The site considered here, on the electron transporter SenC from the Pseudomonas putida group, poses a problem of mixed chemistry. Its strands, helices and loops set lysines and arginines beside a tryptophan and several aliphatic side chains. A binder must cover nonpolar surface while leaving the neighbouring charges either solvated or paired.

The target sequence, which may represent a single domain, is: MLKDQNGRELRFYSDVLKDKVVMLNVIFTHCNDACPLITRKLREVRDAMGPELAGQVTFVSLSSDPLNDTPEALKAFAQKQGVDEPNWLFLTGDKANVDLVLGRLGQFLPSPEQHSTQLIAGDVAGKRWSKIRPDAPPVAIAQRMQLLAQPLAGR

The 68-residue starting minibinder is: SLFGENFNLKFDHYEIEQTDDKDIYYITLLDKNMKVLLEARGIVKDGYAYLYDDDDPDNKLVVEVIPV

The predicted pose of the binder on its target:
């Protein structure tokens, strides 16, 4: 069980991932350099998608430091970055639950400062997953997201 | 053969897709600009993908992937 930036309790698979096309990253709110830059990059990707595709994509930012990243801290971070949107979830929760999710994503690190900057994109129902370095051009990332949003039979 | 014994492919991004055969994945490797370098079928086991060379099935390229 995780919590979003509004305090809503969510199960990671059934409430966040199931039947969605997602874009995931890992953050912590005390990250003053890489996390704001990566979050801004994701905004550029969203803008490059256009409103129709962006409306089909769920953005998920998972805290690597849940002990310090309360729902309120995540809300403040999202607001500061201009990304506090209904389809962009900032997730935290009990450390054991967060660590389990980070491990399943291959994102578990010994400390929050060592979190991966790579993006994870997926068509969950289609069982198609992509791991993307954030230094790729935003238009190129958006084009891969368009492909992920397409039905499997039409590819 | 695409995967000769000394084949060395550098890539920046990847995509995996499970096929109808649950043991087989379609794997795409991408360069830094997200252009396709290689598309191949393979198995995924323990965080690694073993890509098949259809012309030489004894040769495999191993890449690290992360299950989700």
């Amino acid at each position: 069980m995780l919590k979003d930036q509004n305090g809503r309790e969510l199960r990671f698979y059934s409430d966040v991932l199931k039947d969605k096309v997602v874009m995931l990253n890992v953050i912590f709110t005390h990250c003053n350099d890489a996390c704001p830059l990566i979050t801004r990059k994701l905004r550029e990707v969203r803008d490059a998608m256009g409103p129709e595709l962006a409306g089909q994509v769920t953005f998920v930012s998972l805290s690597s430091d849940p002990l310090n990243d309360t729902p309120e801290a995540l809300k403040a971070f999202a607001q500061k970055q201009g990304v506090d949107e209904p389809n962009w979830l900032f997730l935290t929760g009990d450390k054991a639950n967060v660590d389990l999710v980070l491990g399943r994503l291959g994102q578990f690190l010994p400390s929050p400062e060592q979190h991966s900057t790579q993006l994870i994109a997926g068509d969950v129902a289609g069982k198609r997953w992509s791991k993307i370095r954030p230094d790729a051009p935003p238009v190129a990332i958006a084009q891969r997201m368009q492909l992920l949003a397409q039905p499997l039979a039409g590819r | 053969s695409l995967f000769g014994e000394n084949f060395n492919l550098k890539f920046d991004h990847y995509e995996i897709e499970q096929t109808d055969d649950k043991d087989i994945y379609y794997i795409t490797l991408l360069d830094k600009n997200m252009k396709v370098l290689l598309e191949a079928r393979g198995i995924v086991k323990d965080g690694y993908a073993y890509l098949y060379d259809d012309d030489d099935p004894d040769n495999k390229l191993v890449v690290e992937v992360i299950p989700v």

All structures and outcomes below come from computational prediction rather than measurement, and real binding may differ. The starting design has no reliably modelled position on the target. Each variant is made from, and compared with, the best design so far, called the parent.

## Variant 1

For H13L, I16K and L30E, predicted binding to the target is lower. These replacements alter the polarity of the binder's first two strands, twice exchanging a hydrophobic side chain for a charge. Neither design is placed with confidence, so contacts cannot explain the difference, and the starting design remains the parent.

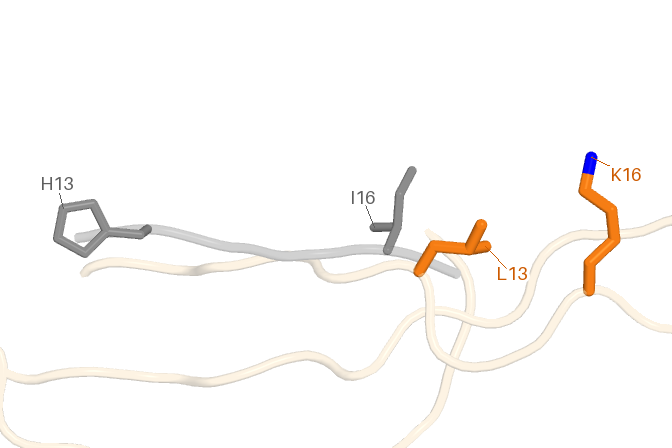
H13L and I16K, with the old binder laid onto the new pose, old side chains gray and new ones orange; target residues, elsewhere blue, are too distant to draw. Dashes in these pictures mark polar contacts in a single prediction; only those that persist from model to model count as bonds in the text.

## Variant 2

Swap in F3M, D12N, E15A and N33Q, and the design is predicted to be a stronger binder. A defined pose emerges, with A15 of the first strand resting against target S130. Binder N12 grazes target R133, loop residue Q33 grazes target P137 and A140, and M3 has no consistent partner. A small side chain may suit position 15, but its contribution is not isolated. All four replacements are kept.

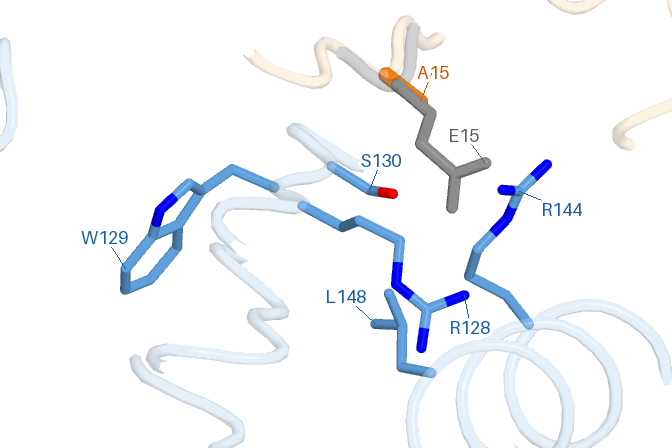
E15A with target R128, W129, S130, R144 and L148.

## Variant 3

After F11Y and I16F, modelled binding of the target improves. Position 16 keeps its backbone hydrogen bond to target W129, and its new ring lies against W129 and K131, plausibly covering the indole and the lysine's methylenes better than isoleucine does. Binder I66 also gains contact with W129, while loop residue 11 stays uninvolved. Both replacements carry forward.

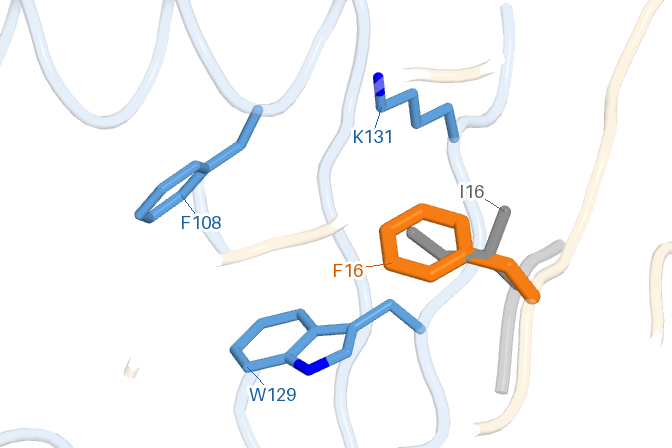
I16F with target F108, W129 and K131.

## Variant 4

The N12D, Q18Y and T19K mutant is expected to bind far less avidly than the parent. In the parent's first strand, Q18 lies against target K127 and pairs with its backbone, N12 skims target R133, and T19 makes no lasting contact. The variant cannot be placed reliably, leaving the cause unclear, and is discarded.

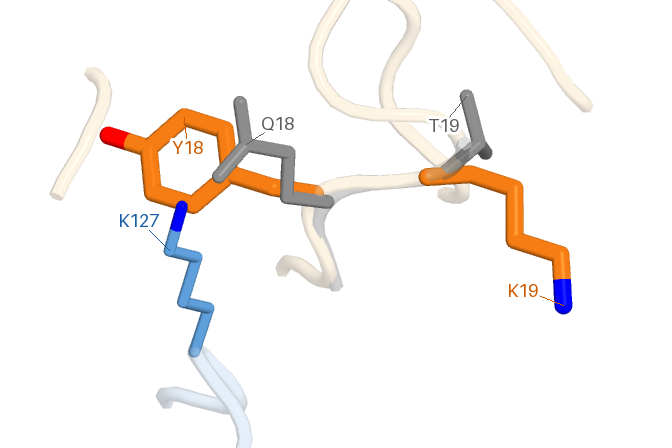
Q18Y and T19K with target K127.

## Variant 5

In the Q18Y and T19K variant, predicted recognition of the target is far poorer. The pose is again undefined, so the previous loss does not require N12D. The pair may unsettle the strand near target K127 in this particular parent, although the contacts do not show how. Neither replacement is kept.

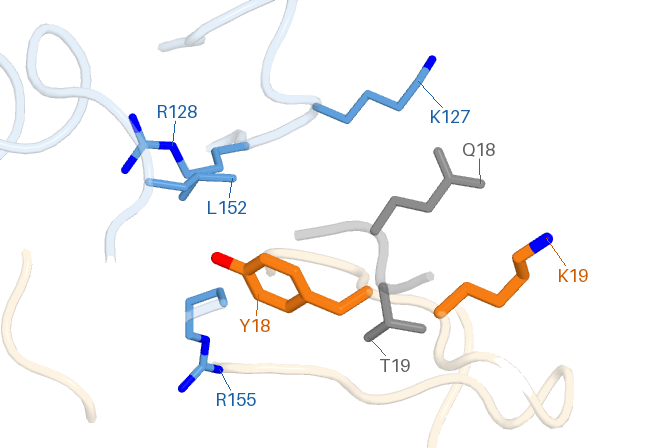
Q18Y and T19K laid onto the parent's pose, with target K127, R128, L152 and R155.

## Variant 6

For A15E, F16W and Q18Y, computed binding is lower. Yet each adds a contact: E15 forms a salt bridge with target R144, W16 reaches target S130, and Y18 reaches target W129. Backbone pairing survives, though binder I66 leaves W129. The cost of fitting larger side chains or desolvating the glutamate may outweigh these gains. The parent stands.

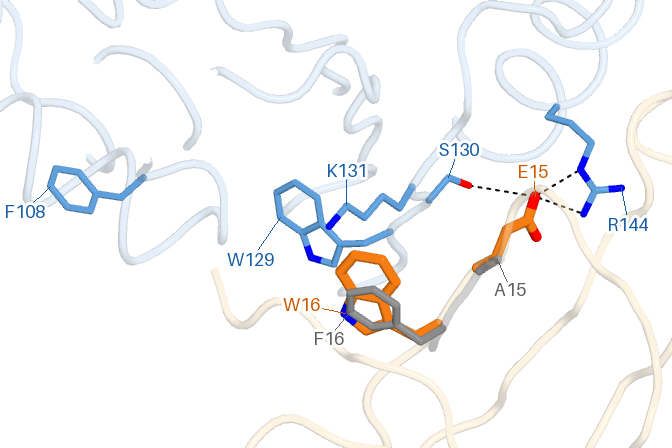
F16W and A15E with target F108, W129, S130, K131 and R144.

## Variant 7

Swap in A15G, Q18D and M34L, and the design is modelled as a much weaker binder. It has no dependable pose and is dropped. The parent's loop residue M34 nestles among target I132, A136, A140, I141 and R144, where branched leucine may fit less readily than flexible methionine. Glycine also removes the methyl group facing target S130, and aspartate shortens the side chain beside target K127.

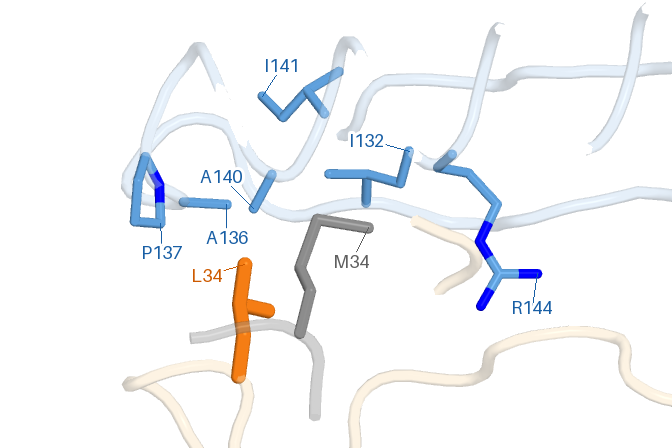
M34L laid onto the parent's pose, with target I132, A136, P137, A140, I141 and R144.

## Variant 8

After Y14R, Q33P and M34L, predicted binding deteriorates sharply. No clear pose remains, and the parent is retained. Binder Y14 normally lies along target K131, where arginine would bring like charges together. Proline may also constrain the loop that presents residue 34, so this second loss involving M34L cannot be assigned to leucine alone.

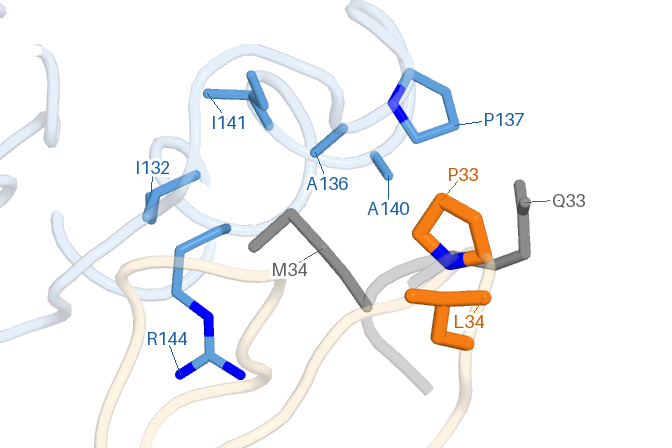
M34L and Q33P laid onto the parent's pose, with target I132, A136, P137, A140, I141 and R144.

## Variant 9

The Q33N, A40L and L61E mutant is expected to bind more avidly than the parent. The restored N33 skims target P137 and A140 just as glutamine does, positions 40 and 61 make no persistent target contact, and binder I66 loses target W129. The contacts do not explain the gain, which may arise within the binder's fold. All three replacements are kept.

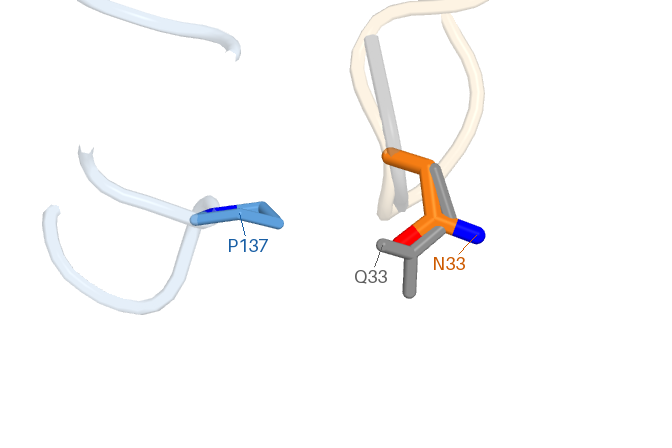
Q33N with target P137.

## Variant 10

In the Y14Q and F16E variant, modelled recognition is far poorer. The parent's two rings cover target W129 and K131, alongside backbone hydrogen bonds to the same residues. Polar replacements could still make those bonds, so the loss of a defined pose suggests that side-chain packing matters too. The variant is set aside.

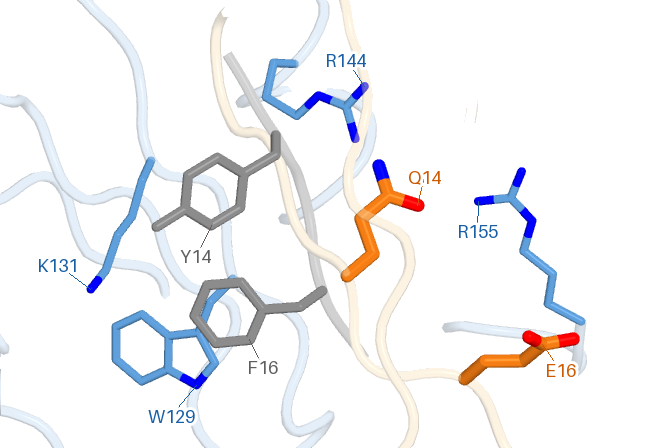
F16E and Y14Q laid onto the parent's pose, with target W129, K131, R144 and R155.

## Variant 11

For E5V, Q18Y and L38R, predicted binding is higher. Whereas loop residue E5 has no stable partner, V5 meets target L105 and W129 and hydrogen-bonds through its backbone to target K131. Binder L2 joins target L17 and W129, and binder N6 pairs with the backbone of target R104. A nonpolar residue plausibly helps this loop settle onto hydrophobic surface.

Y18 preserves the contacts with target K127, and R38, in the third strand, stays uninvolved. Binder H13 loses target A136, and M34 loses target A136 and I141, but the variant becomes the parent.

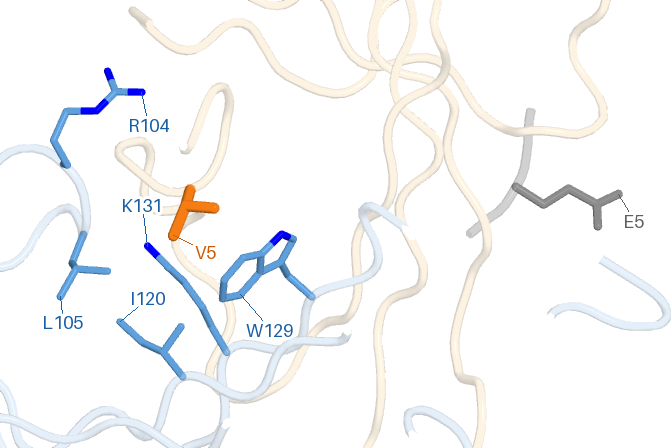
E5V, with the old binder laid onto the new pose, beside target R104, L105, I120, W129 and K131.

## Variant 12

Swap in N8T, Y14E and E17D, and the design is predicted to be a far weaker binder. In the parent, N8 hydrogen-bonds to target G106 and K131, Y14 covers K131, and E17 lies against target R128 while forming a salt bridge with R155. The variant lacks a reliable pose and is rejected, suggesting that extra negative charge cannot substitute for shape and reach.

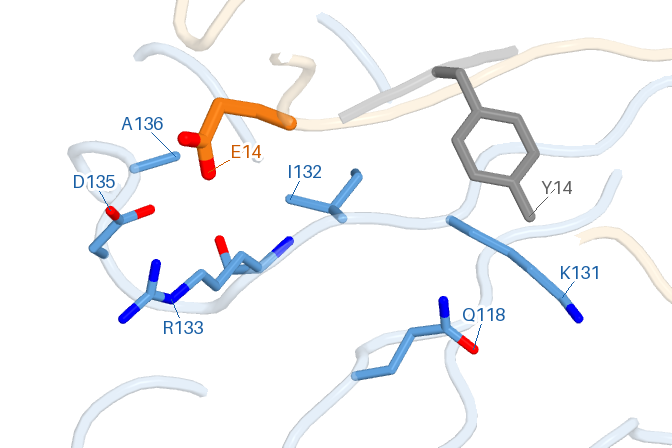
Y14E laid onto the parent's pose, with target Q118, K131, I132, R133, D135 and A136.

## Variant 13

After T19K, computed binding improves. Neither side chain at this strand position consistently touches the target, so the effect is probably indirect. Binder V5 gains a backbone hydrogen bond with target G106, while Y18 stops packing against target K127. K19 is kept, so the parent now carries the very pair that fares badly in variant 5, showing how much sequence context matters.

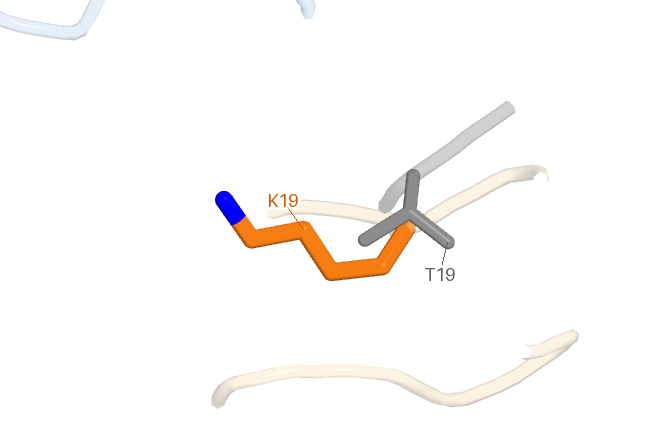
T19K, with no target residue near enough to draw.

## Variant 14

The V5D, H13D, K32R and N33Y mutant is expected to bind far less avidly than the parent. Its placement is uncertain, and it is dropped. Aspartate at position 5 would put charge against target L105 and W129, while at position 13 it might repel target D135, a hydrogen-bond partner of the histidine. Loop residues 32 and 33 have only glancing contacts in the parent, though their replacements may contribute.

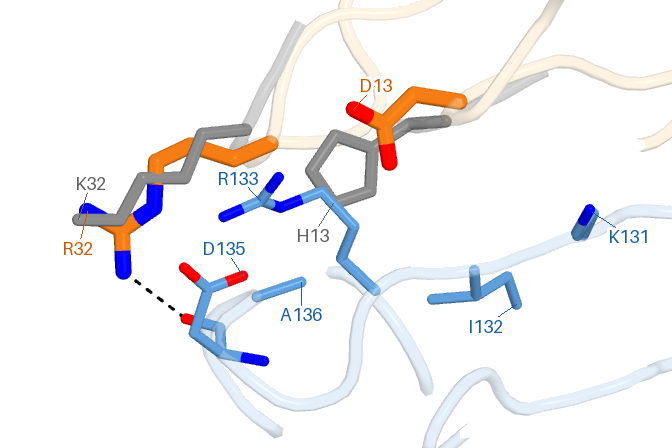
H13D and K32R with target K131, I132, R133, D135 and A136.

## Variant 15

In the L2Y, N6F and N8H variant, predicted recognition is poorer. F6 occupies target L105, W129 and K131, giving up the backbone bond to R104, while binder V5 loses L105, G106 and W129. H8 touches target L105 and G106 but keeps only the K131 hydrogen bond. Y2 moves to target Y13, leaving target L17 to binder M3. The new packing seemingly fails to repay the lost hydrogen bonds, and the parent stands.

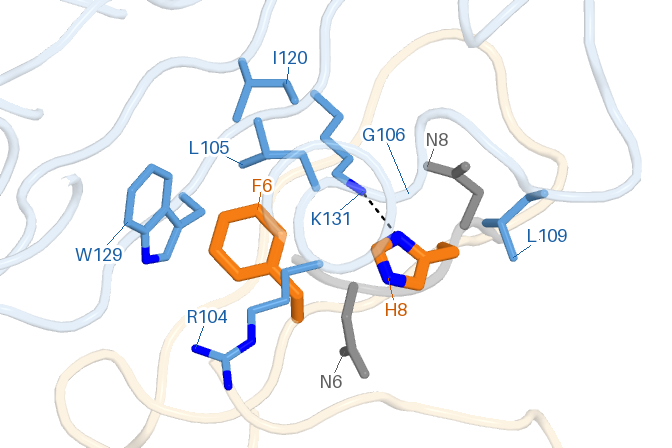
N8H and N6F with target R104, L105, G106, L109, I120, W129 and K131.

## Variant 16

For F7L, N12D and H13S, modelled binding is higher. D12 trades a backbone hydrogen bond with target R133 for a salt bridge, a plausible source of the gain. The smaller S13 keeps the hydrogen bond to the R133 backbone but gives up that to target D135. In the loop, L7 disengages and M3 takes over from L2 and V5 some of the packing against target L105 and W129, its backbone bonding to K131. All three replacements carry forward.

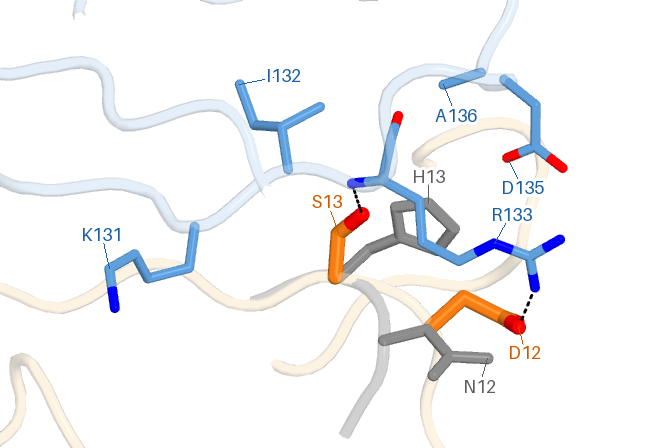
H13S and N12D with target K131, I132, R133, D135 and A136.

## Variant 17

Swap in G4A and E17A, and the design is computed to be a much weaker binder. Alanine removes the long acidic side chain lying along target R128. Binder G4 only brushes target G106 and K131, but may allow a loop conformation that alanine disfavours. Either could account for the loss of a defined pose, and neither is kept.

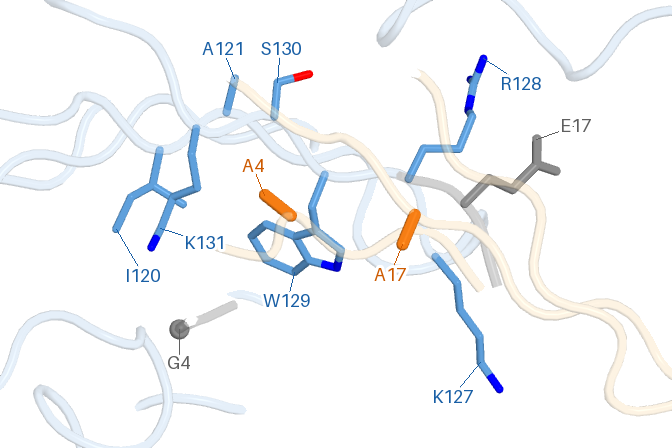
E17A and G4A laid onto the parent's pose, with target I120, A121, K127, R128, W129, S130 and K131.

## Variant 18

After S13N, Y14Q and F16L, predicted binding deteriorates greatly. The variant alters the serine that bonds to target R133 and removes both rings over target K131 and W129. No trustworthy pose remains, hinting that hydrophobicity at position 16 is not enough to hold this strand in place. The parent is unchanged.

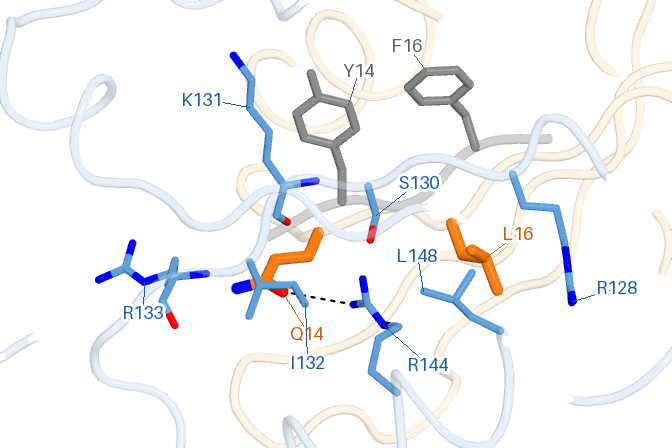
Y14Q and F16L with target R128, S130, K131, I132, R133, R144 and L148.

## Variant 19

The G4E, F16L and E17F mutant is expected to bind far less avidly than the parent. L16 keeps its backbone bond to target W129 but loses the packing, consistent with a preference for a ring. The pose shifts, with E4 meeting target K127 and F17 meeting target R128 and L152. Binder M3 and S13 lose their hydrogen bonds, and A15 leaves target S130. The variant is discarded.

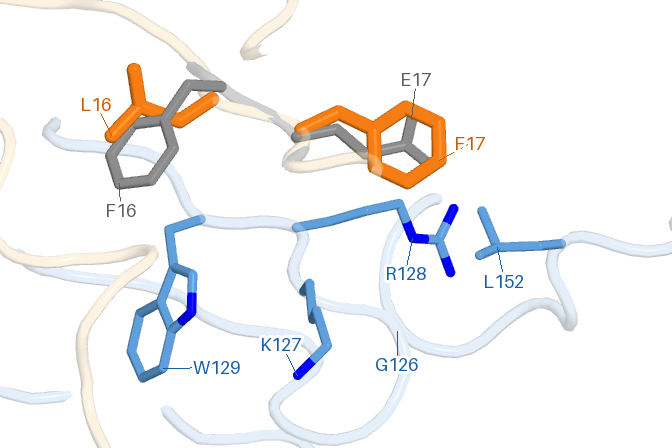
E17F and F16L with target G126, K127, R128, W129 and L152.

## The resulting design

The best design overall is variant 16, predicted to bind far better than the start, with a confidently modelled interface. Its sequence is: SLMGVNLNLKYDSYAFEYKDDKDIYYITLLDKNMKVLRELRGIVKDGYAYLYDDDDPDNKEVVEVIPV

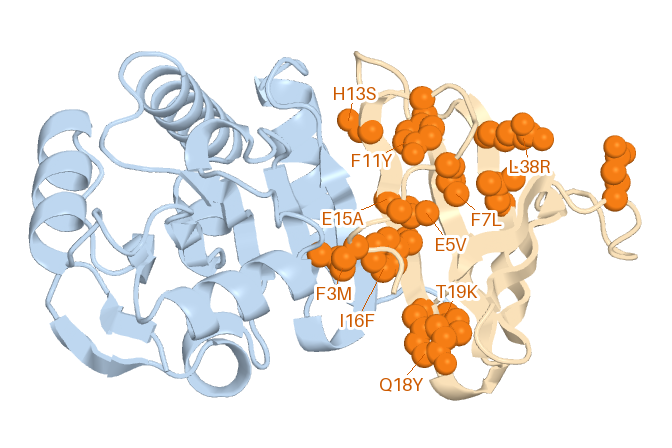
The final complex, with the target pale blue, the binder pale orange and side chains that differ from the start as orange spheres.

The predictions favour a binder strand that pairs its backbone with target K127, W129 and K131 through positions 18, 16 and 14. The preferred side chains are tyrosine at 14 against K131, phenylalanine at 16 against W129, and a small alanine between them facing S130. Acidic residues flank this core, with binder D12 and D20 forming salt bridges to target R133 and K127, and E17 lying along target R128. Binder S13 adds a hydrogen bond to the R133 backbone, and position 18 accepts glutamine or tyrosine depending on context.

Two loop methionines cover the nonpolar patches, M3 on target L105 and W129, and M34 around target I132, A140 and I141. The predictions disfavour variants that remove the central rings, shorten E17, replace G4, A15 or M34, or crowd the N-terminal loop with aromatic residues. Because nearly all replacements are tested in groups, these preferences remain inferences, but together they suggest that added charges and contacts help most when the strand pairing and its packing are preserved.